Side-chain substitutions in a minibinder against an Aliarcobacter WGR domain

The starting design is an 83-residue minibinder that lays its second and third helices against the strands and an adjoining loop of its target, a WGR domain-containing protein from Aliarcobacter (the sequence here may be just one domain of it). All structures and effects below come from a prediction model, and real binding may differ.

Target sequence: MSILLTRIVNDKERYYKLNIEFNLFEEYLVENIYGSVKNKTPTGVIQKIFITKKEAINYVKKTIEKKIKKGYKILYKRLEKI

Starting design: MSPLEEIDRLLGEALARAIALQRRGEKTNEEYLAQLQDALRAIFADFVARYGGDPGLAARAKRLVINHEARFNRWLRDNPDRQ

A model of the two together, with the target as the first chain:
Amino acid sequence: MSILLTRIVNDKERYYKLNIEFNLFEEYLVENIYGSVKNKTPTGVIQKIFITKKEAINYVKKTIEKKIKKGYKILYKRLEKI
Amino acid sequence: MSPLEEIDRLLGEALARAIALQRRGEKTNEEYLAQLQDALRAIFADFVARYGGDPGLAARAKRLVINHEARFNRWLRDNPDRQ
Repeated sequence: MSILLTRIVNDKERYYKLNIEFNLFEEYLVENIYGSVKNKTPTGVIQKIFITKKEAINYVKKTIEKKIKKGYKILYKRLEKI
Repeated sequence: MSPLEEIDRLLGEALARAIALQRRGEKTNEEYLAQLQDALRAIFADFVARYGGDPGLAARAKRLVINHEARFNRWLRDNPDRQ
């Protein structure tokens, strides 16, 4: 699962990516990757680990809600096989 | 070299090799991921065999393994399979 959010702040475009991966320990890793669209390197990466898929999806939903309140808009939503 | 520095080095070498192999494009990304996962499991199992009596050390090593796998997943997302 991959979700990309963007917003414009002072004519500069920011991104916020959310990814869910099932890891080699059979846990769900959610990565939050964010930065400026013009930069090659992200400003930050935040990782959260969940035992269940439902918990990981709930975290992603809550995070999206927070980012929309800050002015982000959803640009992509890609559902991958899990 | 500390145990955590030692495993971090081994994990980094495995990641670098996995990236180099993936760039050759002779297998699918699913196959390259499985190969890295096997290498990471072996490195972690050896670490636990040597240091598993220290739960704090084992937990920190696990985090390093998770992070190296995550770095490879990021690489694969940026370098999808060719048609």

The target's loop presents hydrophobic L24 and F25, around which the binder gathers Q37, L40, R41 and F44 from helix 2 and K62, V65, I66 and E69 from helix 3. Helix 3 also crosses the strands, where it meets the acidic target residues E21, E27 and E31. From here on, residues belong to the binder unless marked as the target's.

The first variant is E69→T, replacing a glutamate that lies against target N23 and L24 and hydrogen-bonds to the latter's backbone. Predicted affinity decreases. Threonine only grazes target E21 and is probably too short to reach the loop. Q37 and R41 also leave target L24, while target E21 trades its salt bridge with R77 for a hydrogen bond with N73.

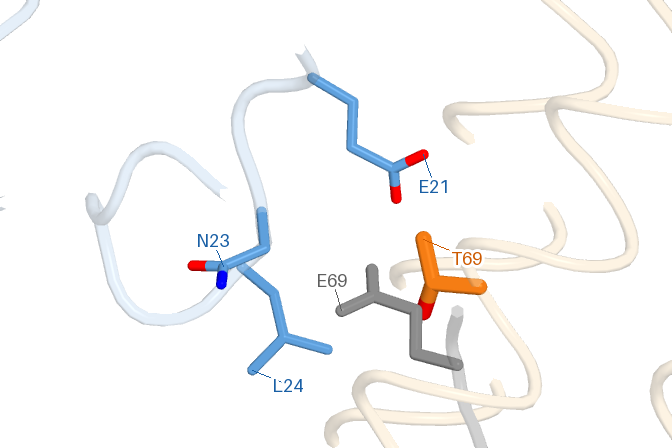
E69→T is shown with the old side chain in gray, the new one in orange, and target E21, N23 and L24 in blue. Dashes in these pictures mark polar contacts in a single prediction; the text counts only contacts that most of the models share.

E69→D shortens the same loop-binding glutamate while keeping its charge. This is expected to reduce affinity. Aspartate still touches target L24 and bonds to its backbone, but it loses target N23, and N67 loses its hydrogen bond to target Q47. The shorter reach may force helix 3 to shift.

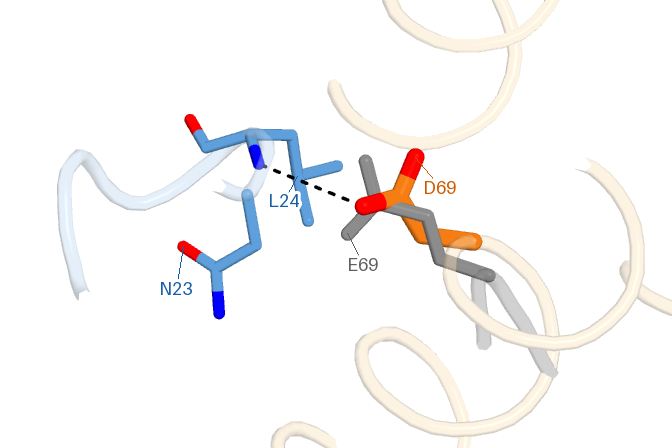
E69→D beside target N23 and L24.

A70→Q enlarges an alanine that only skims target L29, E31 and Q47. Predicted affinity is about the same, so alanine stays. Glutamine hydrogen-bonds to target E31, but the bond from N67 to target Q47 disappears, and the two changes may cancel.

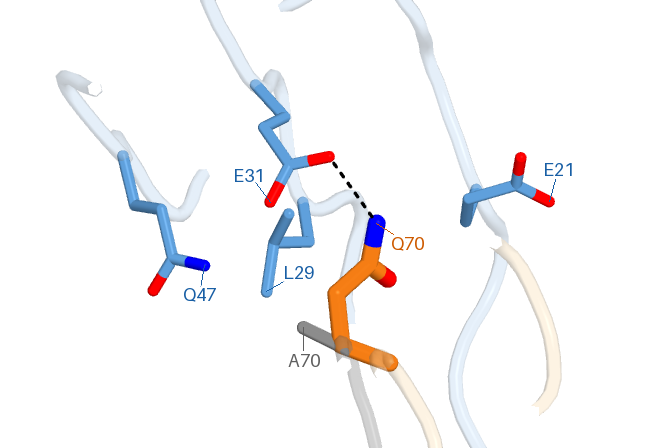
A70→Q with target L29, E31 and Q47.

K62→L replaces a lysine that rests on target F25 and forms a salt bridge with target E27. The result is a large predicted loss. Leucine keeps the contact with the aromatic ring, which points to the missing charge pair as the likely cause.

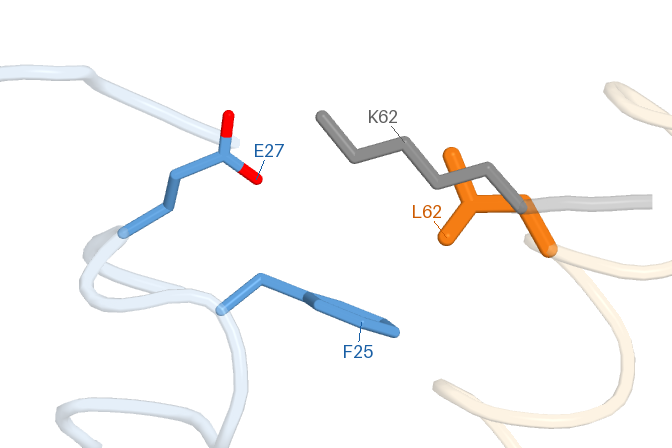
K62→L beside target F25 and E27.

R74→F puts an aromatic ring in place of an arginine paired with target E31. Predicted affinity decreases sharply. Phenylalanine lies against target E31 and I33, where its rigid bulk may crowd the carboxylate and shield it from water.

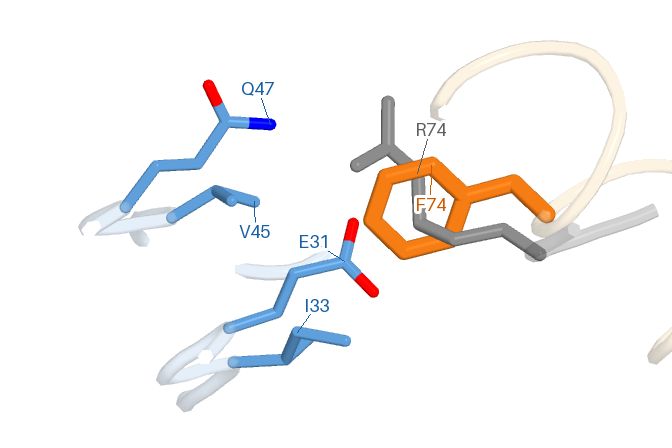
R74→F near target E31 and I33.

N73→Y changes a helix 3 asparagine in contact with target E21. It is expected to enhance affinity, and this variant becomes the working design. Tyrosine keeps that contact, reaches target I82 and hydrogen-bonds to the backbone of target F22. Nearby, L76 now meets target I82, and R77 settles against target E21 while losing its salt bridge to target E31. The ring plausibly fills open space while delivering a hydroxyl to the backbone.

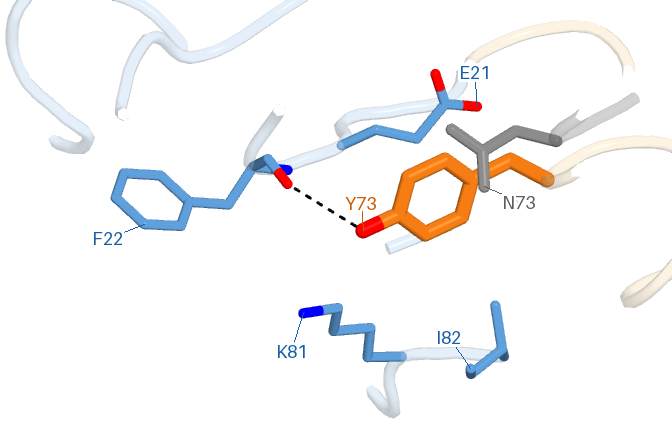
N73→Y with target E21, F22 and I82.

On this background, R77→E reverses the charge of an arginine that touches target N19, pairs with target E21 and sits close to the positive target R78. The predicted effect is negative. Glutamate forms salt bridges with target K17 and R78 and a hydrogen bond to target S2, but these apparently do not repay the loss of arginine's packing and pairing.

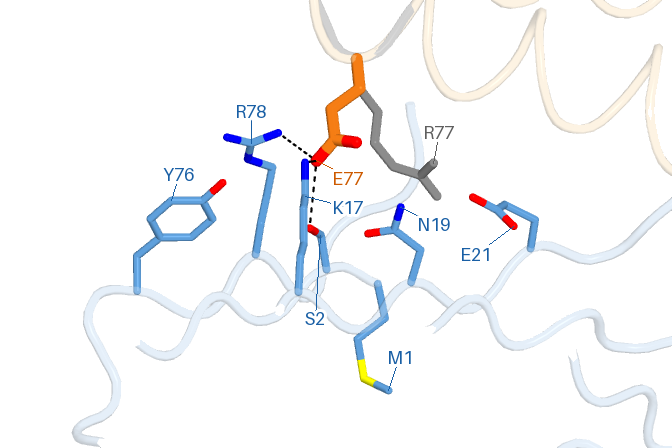
R77→E among target S2, K17, N19, E21 and R78.

E69→M swaps the glutamate bonded to the backbone of target L24 for a nonpolar chain of similar length. A large predicted loss follows. Methionine finds no stable contact, and Q37 and L40 come away from target L24, suggesting that the carboxylate helps seat the loop against helix 2.

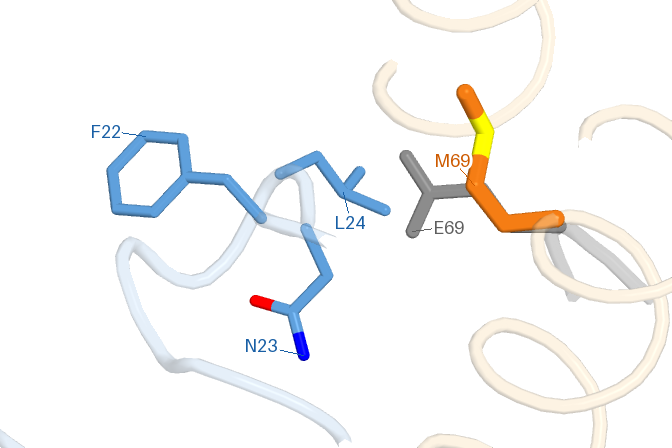
E69→M beside target F22, N23 and L24.

R41→K exchanges the helix 2 arginine lying against target L24 for another long, basic residue. Predicted affinity hardly moves, and arginine is retained. Lysine makes the same contact, presumably because either hydrocarbon stem can cover the leucine.

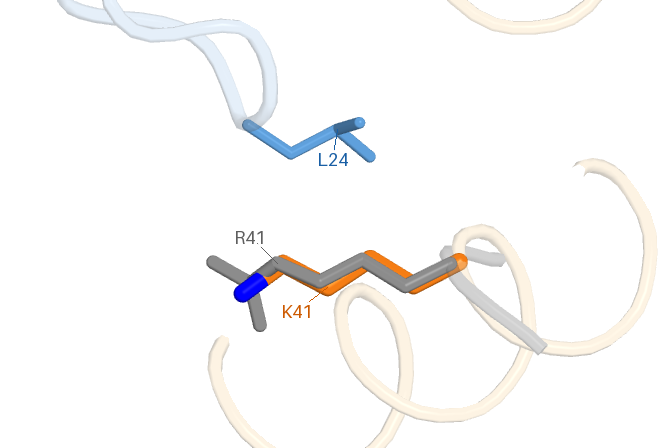
R41→K next to target L24.

A70→E adds an acid where alanine, in the working design, lightly brushes target E21, L29 and E31. This is expected to reduce affinity greatly. Glutamate presses against target L29 and E31, while N67 loses its bond to target Q47 and R77 its packing with target E21. Since glutamine was tolerated in the starting design, repulsion from target E31 is the likely problem.

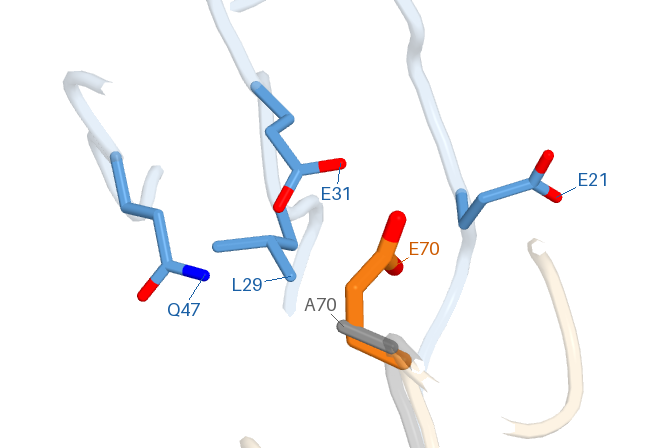
A70→E with target E21, L29, E31 and Q47.

R63→W replaces a helix 3 arginine in marginal contact with target Q47 and I49. Predicted affinity increases, and W63 joins Y73 in the working design. Tryptophan spreads across target L29, Q47 and I49, probably burying a largely nonpolar patch of strand surface that arginine left exposed.

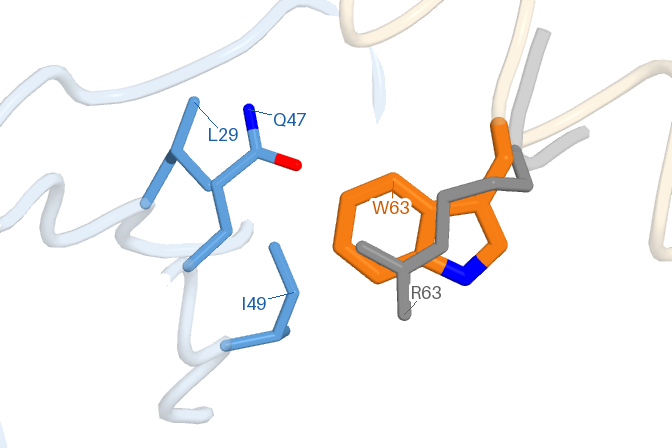
R63→W with target L29, Q47 and I49.

Y73→L replaces the tyrosine that contacts target E21 and I82 and bonds to the backbone of target F22. The outcome is a predicted loss. Leucine keeps the side-chain contacts but cannot make the hydrogen bond, and R77 no longer rests against target N19 and E21. Hydrophobic contact alone seems insufficient here.

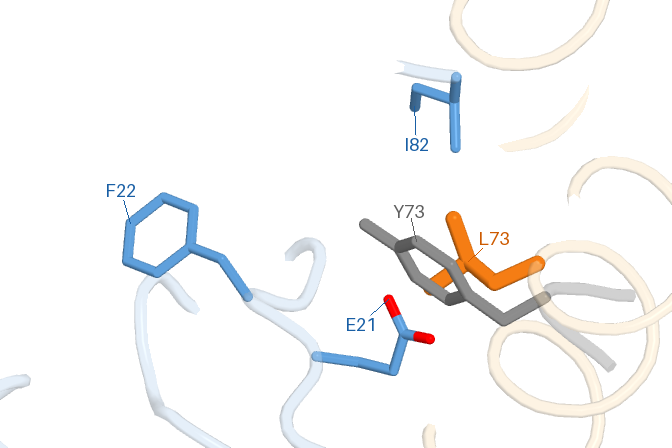
Y73→L near target E21, F22 and I82.

R74→S trims the arginine paired with target E31 to a small polar residue. The predicted effect is neutral, and the working design is unchanged. Serine has no lasting contact with the target, so the salt bridge appears dispensable. The earlier phenylalanine result more likely reflects the ring itself, although that variant was built on the starting design.

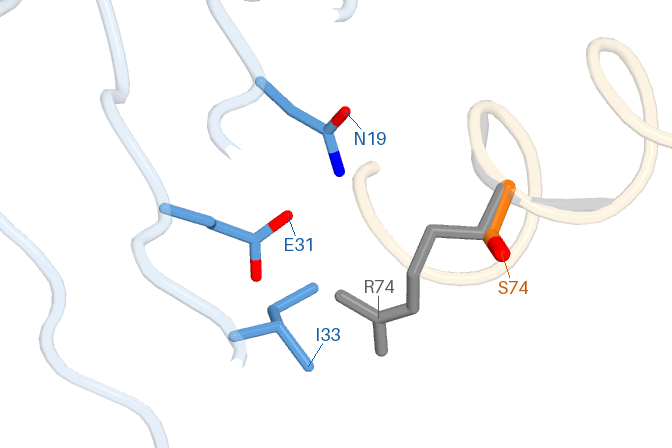
R74→S with target N19, E31 and I33.

K62→R offers a different positive group where lysine meets target F25 and E27. Predicted affinity holds roughly level, and lysine stays. Arginine preserves both the ring contact and the salt bridge, supporting the idea that charge is what leucine lacked.

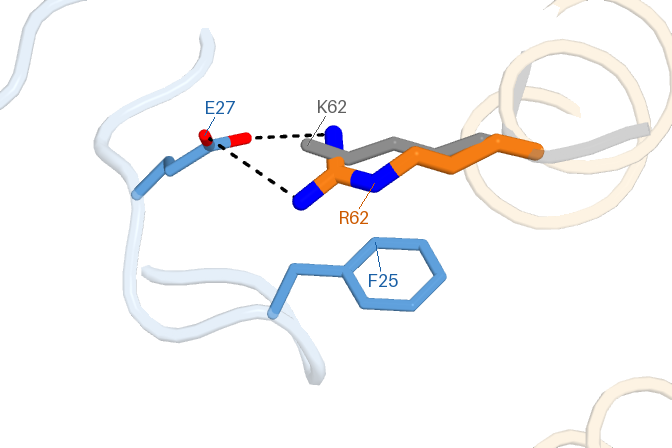
K62→R beside target F25 and E27.

R41→N puts a short amide in place of the arginine covering target L24. Predicted affinity decreases steeply. The binder can no longer be placed reliably on the target, so there are no new contacts to interpret. Given the tolerance for lysine, length, positive charge or both may matter.

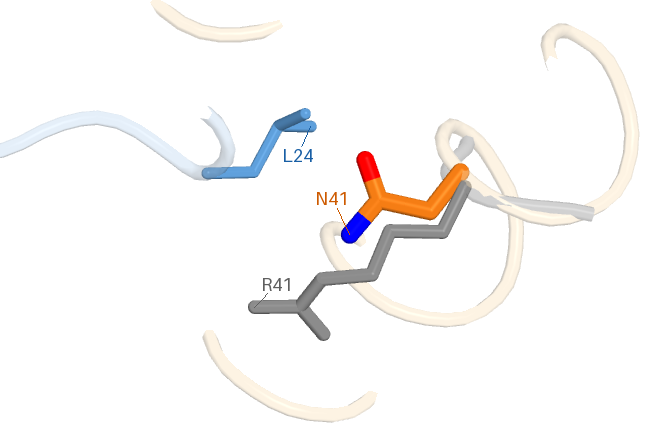
R41→N near target L24, with the variant laid onto the working design's pose.

F44→I replaces the helix 2 phenylalanine that touches target F25. Little change in affinity is expected, and phenylalanine is kept. Isoleucine makes no persistent target contact, perhaps at little cost because K62, V65 and I66 still surround the target's ring.

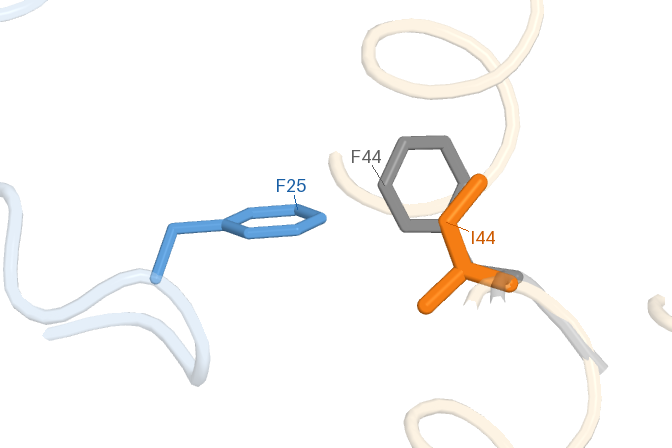
F44→I next to target F25.

R74→I substitutes a branched hydrophobic residue for the arginine that pairs with target E31. Predicted affinity is essentially unchanged, so arginine remains. Isoleucine only skims target N19 and E31, and R77 shifts from target N19 to target S2. As with serine, the salt bridge seems to contribute little.

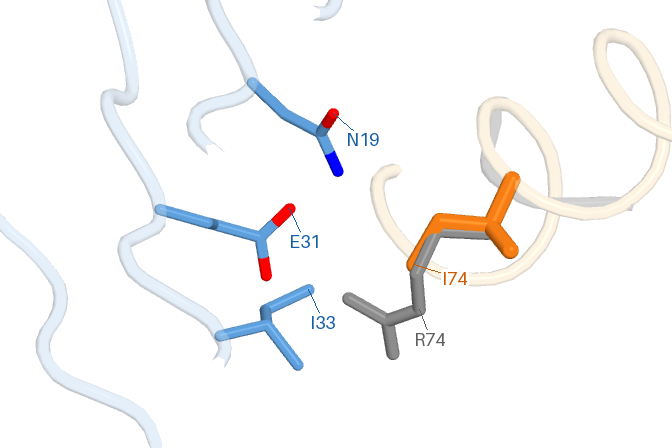
R74→I with target N19, E31 and I33.

I66→E introduces a charge where isoleucine sits against target F25 and L29. The predicted effect is strongly negative, and no dependable binding arrangement emerges. Contacts cannot explain the result, but a carboxylate would plausibly be ill suited to this hydrophobic spot near target E27.

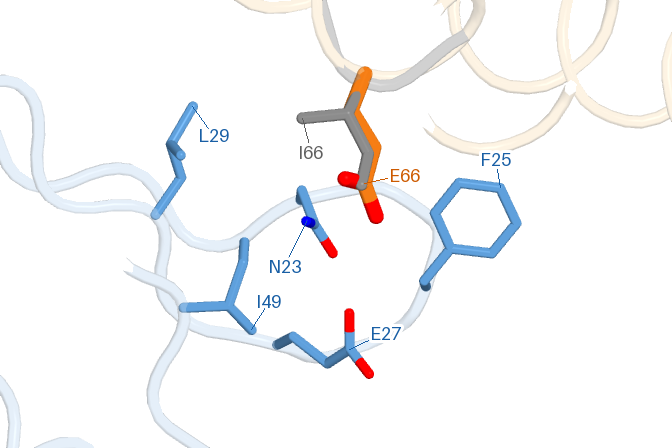
I66→E near target F25, E27 and L29, with the variant overlaid on the working design's pose.

E69→Y places a large aromatic residue where glutamate holds target N23 and L24. This brings a large predicted loss. Tyrosine touches both residues but lacks the backbone hydrogen bond. R41 switches from packing against target L24 to bonding with its backbone, I66 loses target L29, and Y73 loses its bond to target F22. The added bulk probably disturbs the surrounding fit.

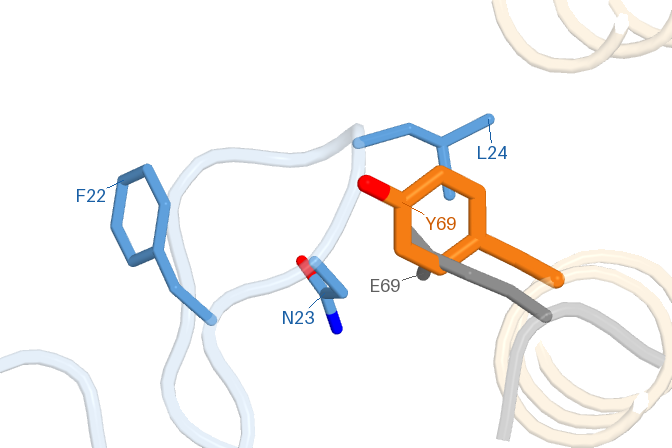
E69→Y beside target F22, N23 and L24.

The best design overall carries N73→Y + R63→W, with a predicted gain in affinity over the start and a confidently modelled interface. In it, N29 and L33 of helix 2 also contact target I82.

Final design: MSPLEEIDRLLGEALARAIALQRRGEKTNEEYLAQLQDALRAIFADFVARYGGDPGLAARAKWLVINHEARFYRWLRDNPDRQ

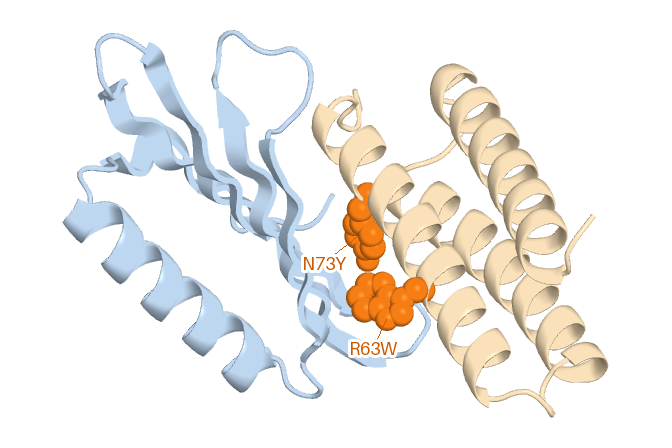
The final complex, with the target in pale blue, the binder in pale orange, and W63 and Y73 as orange spheres.

The predictions favor a binder that encloses target L24 and F25 and extends aromatic side chains over the neighboring strands. At the loop, they favor glutamate at 69, apparently for its reach and backbone hydrogen bond, along with hydrophobic isoleucine at 66, a long basic residue at 41, and lysine or arginine at 62 to pair with target E27. On the strands, they favor tryptophan at 63 over target L29, Q47 and I49, tyrosine at 73 reaching the backbone of target F22, and arginine at 77 beside target E21.

Other positions allow more freedom: 44 accepts isoleucine, 70 accepts glutamine, and 74 accepts serine or isoleucine. The predictions argue against acids at 66, 70 and 77, phenylalanine at 74, leucine at 62 or 73, asparagine at 41, and every replacement tried for E69, even aspartate.